The target was a thioredoxin-dependent peroxiredoxin from an unclassified Methanocella, or possibly one domain of it: MYRMGSRPQVGEKAPGFILRDCLGEDIGLSEYKGKRNVILAFYRGQSDKYSMEWLSQLRDDYIAFRGMDTEVLAVGPDNIENTLNIGGRYDIPFKLLCDPGLEVVRQYGVYDDIMDNAMTSAFLIDMEGIIRYMYVGKVPQDVPSNVELIKHLRDVISE

The starting design was a 64-residue minibinder: SKSAAEIAEELDNMVRFVIKHYLPESKKAKYMEKLLDTLEKYEGNPEGLAAALRIVLNEVIAAV

A model of the two together, with the target as the first chain:
């Protein structure tokens, strides 16, 4: 038997959190309110090749995201040291956050109880802290394209 | 399990990553030079290199 928290919906306030990044510094979602939109990406960890491919895909257009006043926060299950290794191995320029207890994954209702890991997923959160777009993958390789993310970001920016 | 050489390679990548993405521009040259000097000094000694790179990594993180 598994426990799934209620999944926040488009139009609702994104649940707040504070997580350690790969350098051990606390990063809070609230830091971006009024400053940047956030692509919040839940990935499955260093052992999942589809997650590493997806982080690399996000990396490839990170300059475009930053040009749209948007930060990427990628949340995974690895500890701080192994998350730092992801950053080093794949040259990830955005924030890598550590959720080894899978608490924020559960808070966002994207915990896969069968796999004991995240459903690969993305939430687009605007500067008011409101979820504007959500993609929850059916399988680990099922991720939104960067074009899809940019399309929804344009909608957010134009209001 | 990881060999000393594999661990050293990972630490090398981590040091470069922190220099590239986290250090202010004014500090990058200093710490890149320290990294390169360390790689040269411990050439052929992967266990010594891994230990030395751990120290460099901690120094680079502290300089952020």
């Amino acid at each position: 038997m598994y426990r799934m928290g209620s999944r926040p919906q488009v139009g609702e306030k994104a649940p707040g959190f504070i997580l350690r990044d790969c350098l051990g510094e606390d990063i809070g979602l609230s830091e971006y309110k009024g400053k940047r939109n956030v692509i919040l990406a839940f990935y499955r960890g260093q052992s999942d090749k589809y997650s590493m491919e997806w982080l690399s895909q996000l990396r490839d257009d990170y300059i475009a995201f930053r040009g749209m006043d948007t930060e990427v926060l990628a949340v995974g299950p690895d500890n701080i040291e192994n998350t730092l290794n992801i950053g080093g191995r794949y040259d990830i320029p955005f924030k890598l956050l550590c959720d080894p207890g899978l608490e924020v994954v559960r808070q966002y209702g994207v915990y896969d109880d069968i796999m004991d890991n995240a459903m690969t997923s993305a939430f687009l959160i605007d500067m008011e802290g409101i979820i504007r777009y959500m993609y929850v993958g059916k399988v680990p390789q099922d991720v939104p394209s960067n074009v899809e993310l940019i399309k929804h970001l344009r909608d957010v920016i134009s209001e | 399990s990881k060999s000393a050489a594999e661990i050293a390679e990972e630490l090398d990548n981590m040091v470069r990553f922190v220099i590239k993405h986290y250090l202010p521009e004014s500090k990058k040259a200093k710490y890149m030079e320290k990294l390169l000097d360390t790689l040269e000094k411990y050439e052929g000694n992967p266990e010594g290199l891994a230990a030395a790179l751990r120290i460099v990594l901690n120094e680079v993180i502290a300089a952020v």

The site centred on a target helix bearing Glu81, Leu84, Asn85, Gly87, Gly88 and Arg89. Beside it lay the stretch from Asp91 to Lys95 and a segment carrying Asp21, Cys22 and Leu23. The binder met this surface with its first and third helices. No assay was run, and all structures and effects on binding are a model's predictions. Each round mutated the incumbent, the best design up to that point, and was compared with it.

## Round 1: positions 57 and 61

Leu57Val/Ile61Ser reduced predicted binding and was set aside. In the binder's third helix, Leu57 had rested against target Leu84, and Ile61 against target Leu23. The shorter replacements only grazed these leucines. Lost hydrophobic contact was a likely cause, though the cost could not be divided between the mutations.

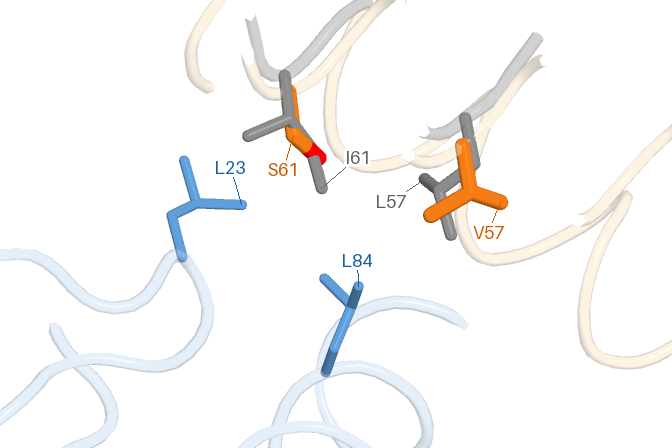
Leu57Val/Ile61Ser near target Leu23 and Leu84, with old side chains gray, new ones orange and target residues blue. Each close-up shows one of several predicted models, with close polar atoms joined by dashes; the description keeps to bonds found in a majority of the models.

## Round 2: position 17

With Phe17Glu, computed binding fell sharply. Phe17, in the first helix, had covered target Cys22, Leu84, Gly87 and Gly88, whereas the variant could not be placed reliably. Glycines leave the helix backbone exposed to a neighbouring side chain, and burying a carboxylate against this uncharged patch would probably be costly.

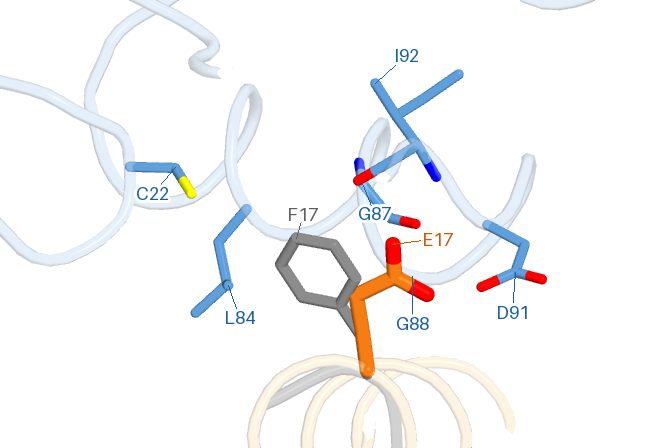
Phe17Glu overlaid on the incumbent's pose, near target Cys22, Leu84, Gly87 and Gly88.

## Round 3: positions 17 and 18

Phe17Arg/Val18Ala was also expected to hurt badly, and its position on the target was uncertain. Arginine brought the opposite charge to the patch Phe17 had covered, while alanine trimmed a valine that had brushed target Leu23 and Leu84. The result fitted an aversion to charge at position 17, although Val18Ala may have contributed.

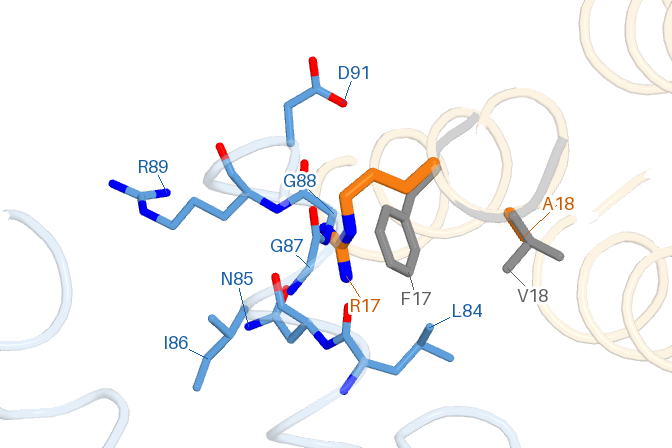
Phe17Arg/Val18Ala overlaid on the incumbent's pose, near target Leu84, Gly87 and Gly88.

## Round 4: positions 21 and 33

His21Tyr/Glu33Lys improved predicted binding and became the incumbent. His21 had hydrogen-bonded to target Asp91 and leaned on Pro93. Tyrosine retained a hydrogen bond to Asp91 and lay more broadly across Asp91, Ile92 and Pro93. Position 33, in the second helix, had no lasting target contact in either form. The larger ring was therefore the likelier source of the gain, though it was not tested alone.

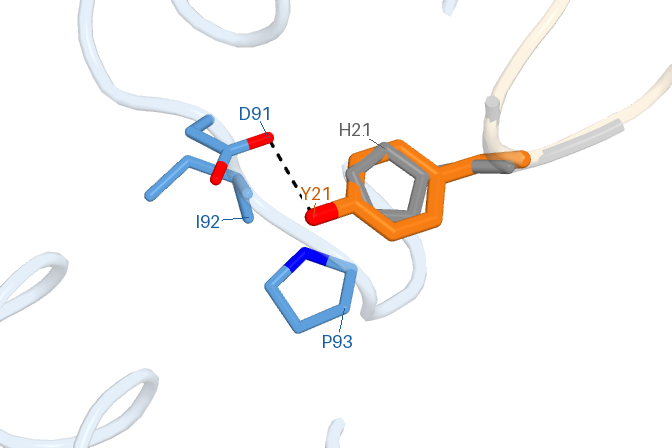
His21Tyr beside target Asp91, Ile92 and Pro93.

## Round 5: positions 14 and 17

Under Met14Ala/Phe17His, the modelled interface deteriorated severely. Binder Met14 had spanned target Leu84 and Asn85, but alanine reached only Leu84. His17 stayed over the glycines and hydrogen-bonded to the backbone of target Gly87 and Ile92, while losing Cys22 and Leu84. The new polar bonds apparently could not repay the packing lost at the two positions.

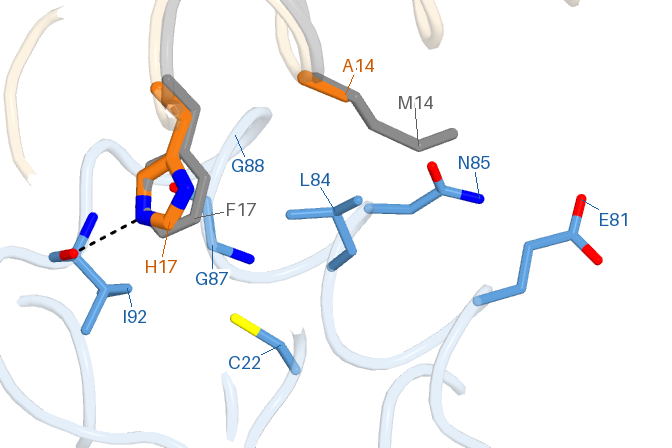
Met14Ala/Phe17His near target Cys22, Leu84, Asn85, Gly87, Gly88 and Ile92.

## Round 6: position 14

Met14Trp drove computed binding far down. The methionine's fit against target Leu84 and Asn85 gave way to a complex with no dependable arrangement. A bulky, rigid indole was probably hard to accommodate so close to the target helix.

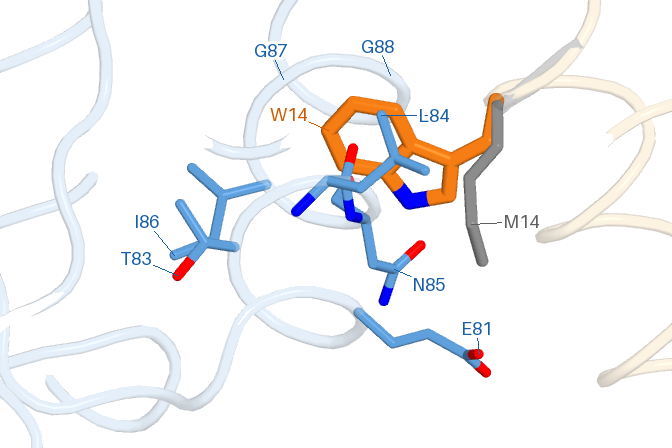
Met14Trp overlaid on the incumbent's pose, near target Leu84 and Asn85.

## Round 7: position 14

Met14Ile likewise greatly reduced predicted binding. Isoleucine still met target Leu84 and Asn85, but other contacts disappeared: binder Glu10 with Asn85, Asn13 with Gly88, and the salt bridge from Arg54 to Glu81. Branching near the backbone may have shifted the binder, suggesting that shape mattered here as well as hydrophobicity.

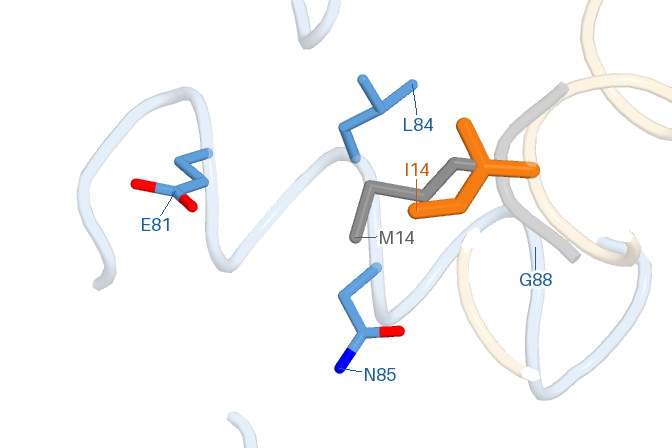
Met14Ile near target Glu81, Leu84, Asn85 and Gly88.

## Round 8: positions 10, 14 and 17

For Glu10Ala/Met14Gln/Phe17Asn, computed binding dropped steeply, and no trustworthy placement emerged. The mutations removed the glutamate that had lain against target Asn85 and put polar amides in place of both hydrophobic residues facing Leu84. That face of the first helix probably became too polar, but no single mutation could be blamed.

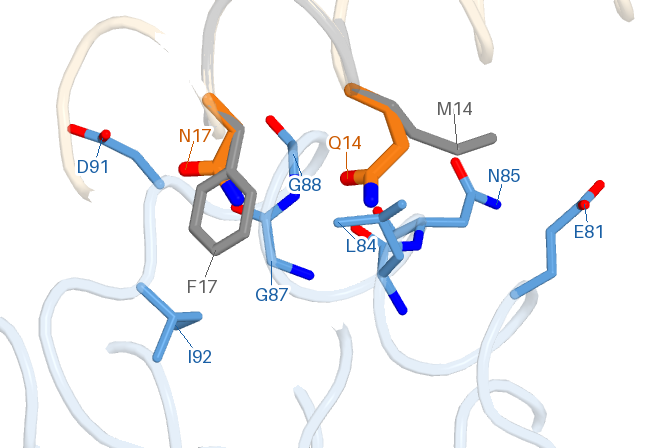
Met14Gln and Phe17Asn overlaid on the incumbent's pose, near target Leu84, Asn85, Gly87 and Gly88.

## Round 9: position 57

Leu57Phe was expected to hurt considerably. Phenylalanine kept the contact with target Leu84, but binder Ile61, a turn further along, lost Leu23. The larger ring may have pushed the third helix out of position, a strain that the contacts only hinted at.

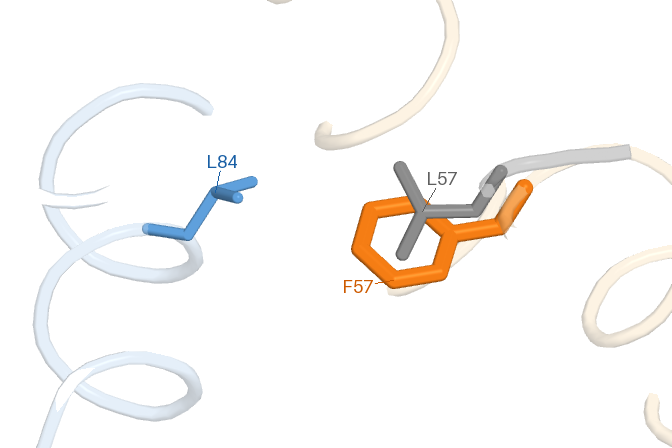
Leu57Phe beside target Leu84.

## Round 10: position 10

Glu10Asp left predicted binding essentially unchanged, so Glu10 stayed. Both acids rested against target Asn85, and this contact seemed to tolerate a shorter side chain.

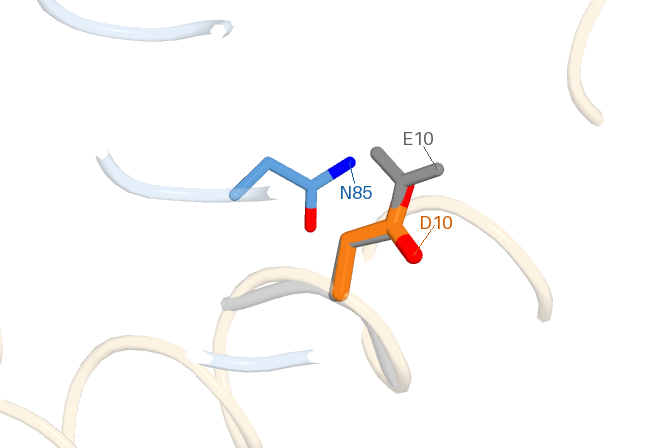
Glu10Asp beside target Asn85.

## Round 11: positions 17 and 21

Phe17Ile/Tyr21Met caused a large fall in computed binding and left the docking uncertain. Both rings were removed, one from the glycine patch and one from target Asp91, Ile92 and Pro93. Methionine could not reproduce the tyrosine's hydrogen bond, and branched isoleucine may have lain poorly over the glycines. Their effects were not separated.

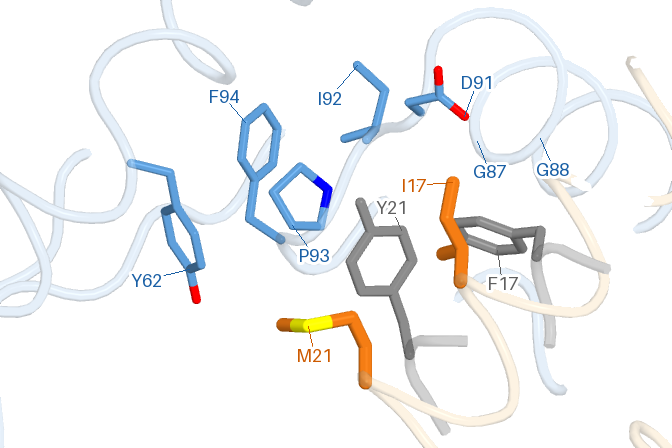
Phe17Ile/Tyr21Met near target Gly87, Gly88, Asp91, Ile92 and Pro93.

## Round 12: position 61

After Ile61Val, predicted binding was about level, and the incumbent stood. Valine only skimmed target Leu23, where isoleucine had fitted closely, so this contact appeared to contribute little.

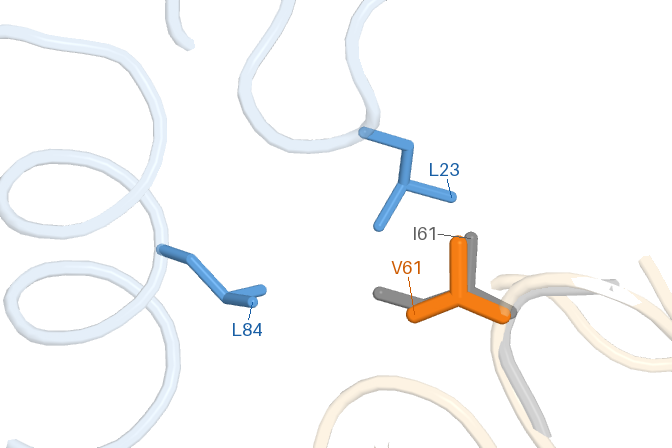
Ile61Val near target Leu23 and Leu84.

## Round 13: positions 14 and 22

Met14Pro/Tyr22Glu made the modelled interface deteriorate drastically, leaving no credible bound arrangement. Proline removed the methionine facing target Leu84 and Asn85 and probably distorted the first helix. Glutamate replaced a ring that had lain against target Leu23 with a charge. Either could have been damaging.

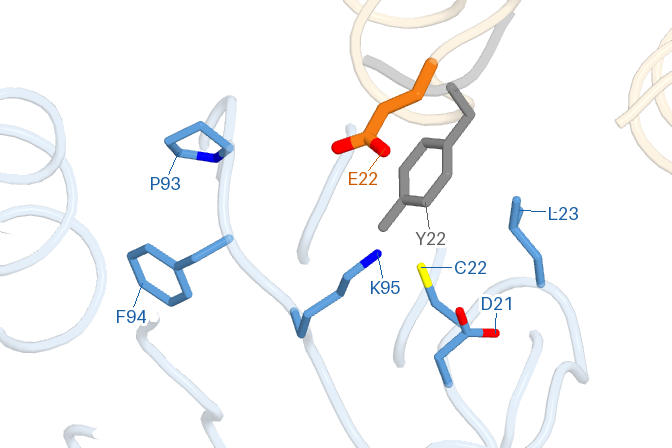
Tyr22Glu overlaid on the incumbent's pose, near target Asp21, Cys22 and Leu23.

## Round 14: position 61

Ile61Lys made no appreciable difference to computed binding and was not adopted. Lysine largely gave up isoleucine's contact with target Leu23, and its charge could presumably point into solvent. This tolerance suggested that the loss in round 1 owed more to Leu57Val, although serine at 61 was never tested alone.

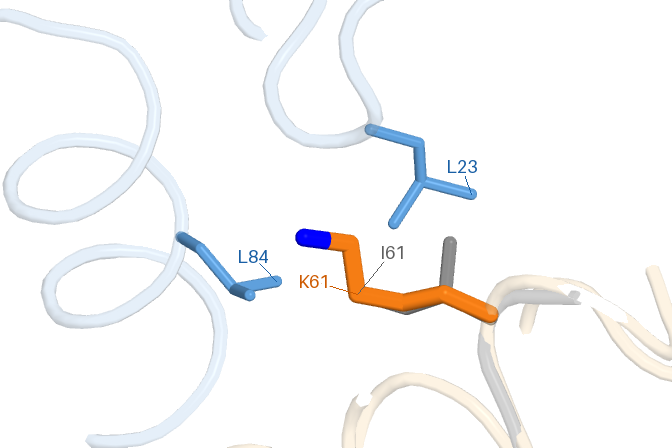
Ile61Lys near target Leu23 and Leu84.

## Round 15: position 36

Leu36Glu raised computed binding and was carried forward. Neither residue at this second-helix position made sustained contact with the target, so the contacts did not explain the gain. An effect on the binder's own fold or overall charge was possible.

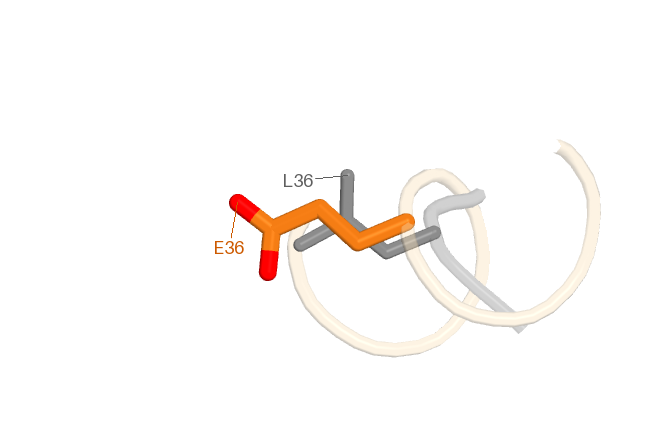
Leu36Glu, with no target residue close enough to be drawn.

## Round 16: positions 3, 17 and 43

With Ser3Thr/Phe17Met/Glu43Lys, the modelled interface improved, and all three mutations entered the incumbent. Met17 covered target Gly87 and Gly88 but gave up phenylalanine's contacts with Cys22 and Leu84. Loop positions 3 and 43 had no persistent target contact before or after. The contacts did not account for the gain, and no mutation could be credited alone. A ring was nevertheless dispensable at 17, perhaps because a nonpolar, flexible chain could also lie flat over the glycines.

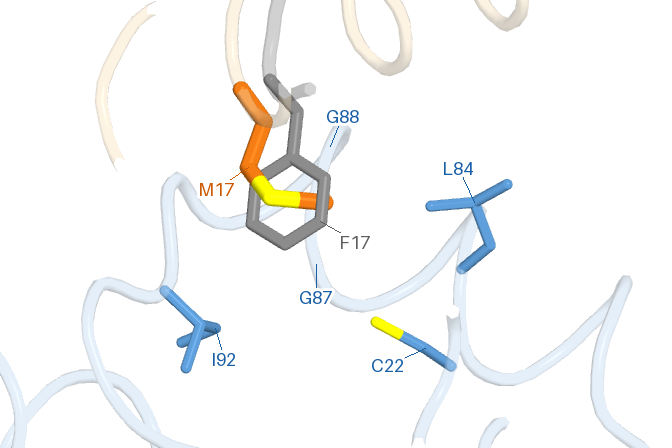
Phe17Met near target Cys22, Leu84, Gly87 and Gly88.

## Round 17: positions 2, 13 and 20

Lys2Glu/Asn13Pro/Lys20Asn reduced predicted binding severely, and the variant could not be positioned with any certainty. Binder Lys2 had only brushed target Asn85, whereas Asn13 had sat against Gly88 and Lys20 had formed a salt bridge with Asp91. A proline within the helix and the loss of that charge pair were both plausible causes.

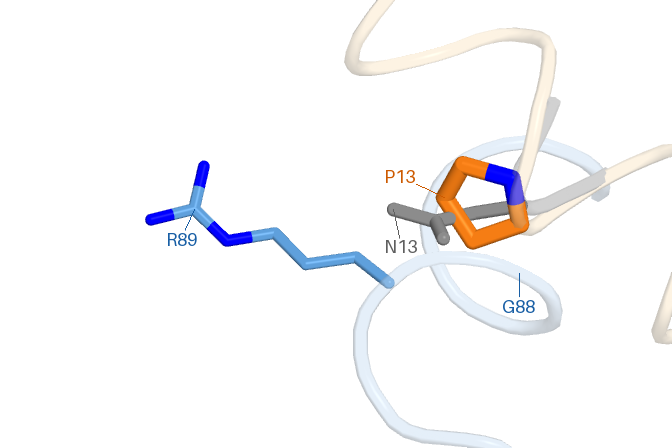
Asn13Pro overlaid on the incumbent's pose, near target Gly88 and Arg89.

## The final design and the target's preferences

The best design came from round 16 and carried Ser3Thr/Phe17Met/His21Tyr/Glu33Lys/Leu36Glu/Glu43Lys. Its predicted binding was far better than that of the start, and its interface was modelled with confidence.

Its sequence was: SKTAAEIAEELDNMVRMVIKYYLPESKKAKYMKKLEDTLEKYKGNPEGLAAALRIVLNEVIAAV

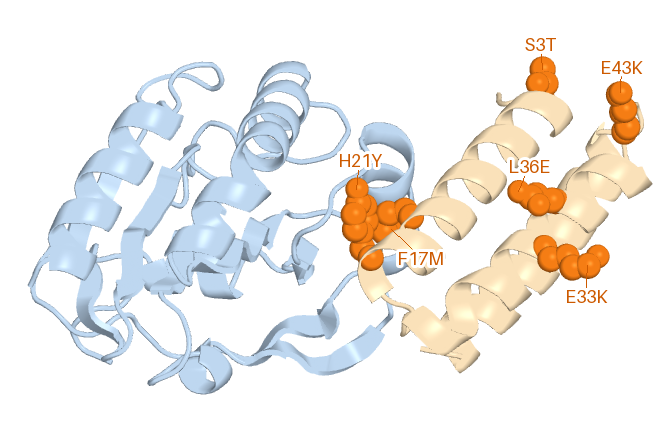
The final complex, with the target pale blue, the binder pale orange and side chains that differ from the start as orange spheres.

The predictions favored an interface carried chiefly by binder positions 14, 17, 21 and 57. Target Leu84 was best met by slender methionine at 14 and leucine at 57. The Gly87 and Gly88 patch suited a nonpolar residue able to lie flat at 17, either phenylalanine or methionine. At 21, the favored designs had tyrosine, which combined a hydrogen bond to Asp91 with cover for Ile92 and Pro93.

Around this centre, binder Lys20 and Arg54 paired with target Asp91 and Glu81, Asn13 met Gly88, and Val18, Tyr22, Ile61 and Val64 surrounded Leu23, although most of these were not tested singly. Position 10 accepted either acid, and 61 tolerated valine or lysine. The predictions argued against charge at 17, tryptophan or early branching at 14, and extra bulk at 57. On the weaker evidence of combined mutations, they also disfavored polar residues at 14 and 17, a shorter residue at 57, and proline in the first helix.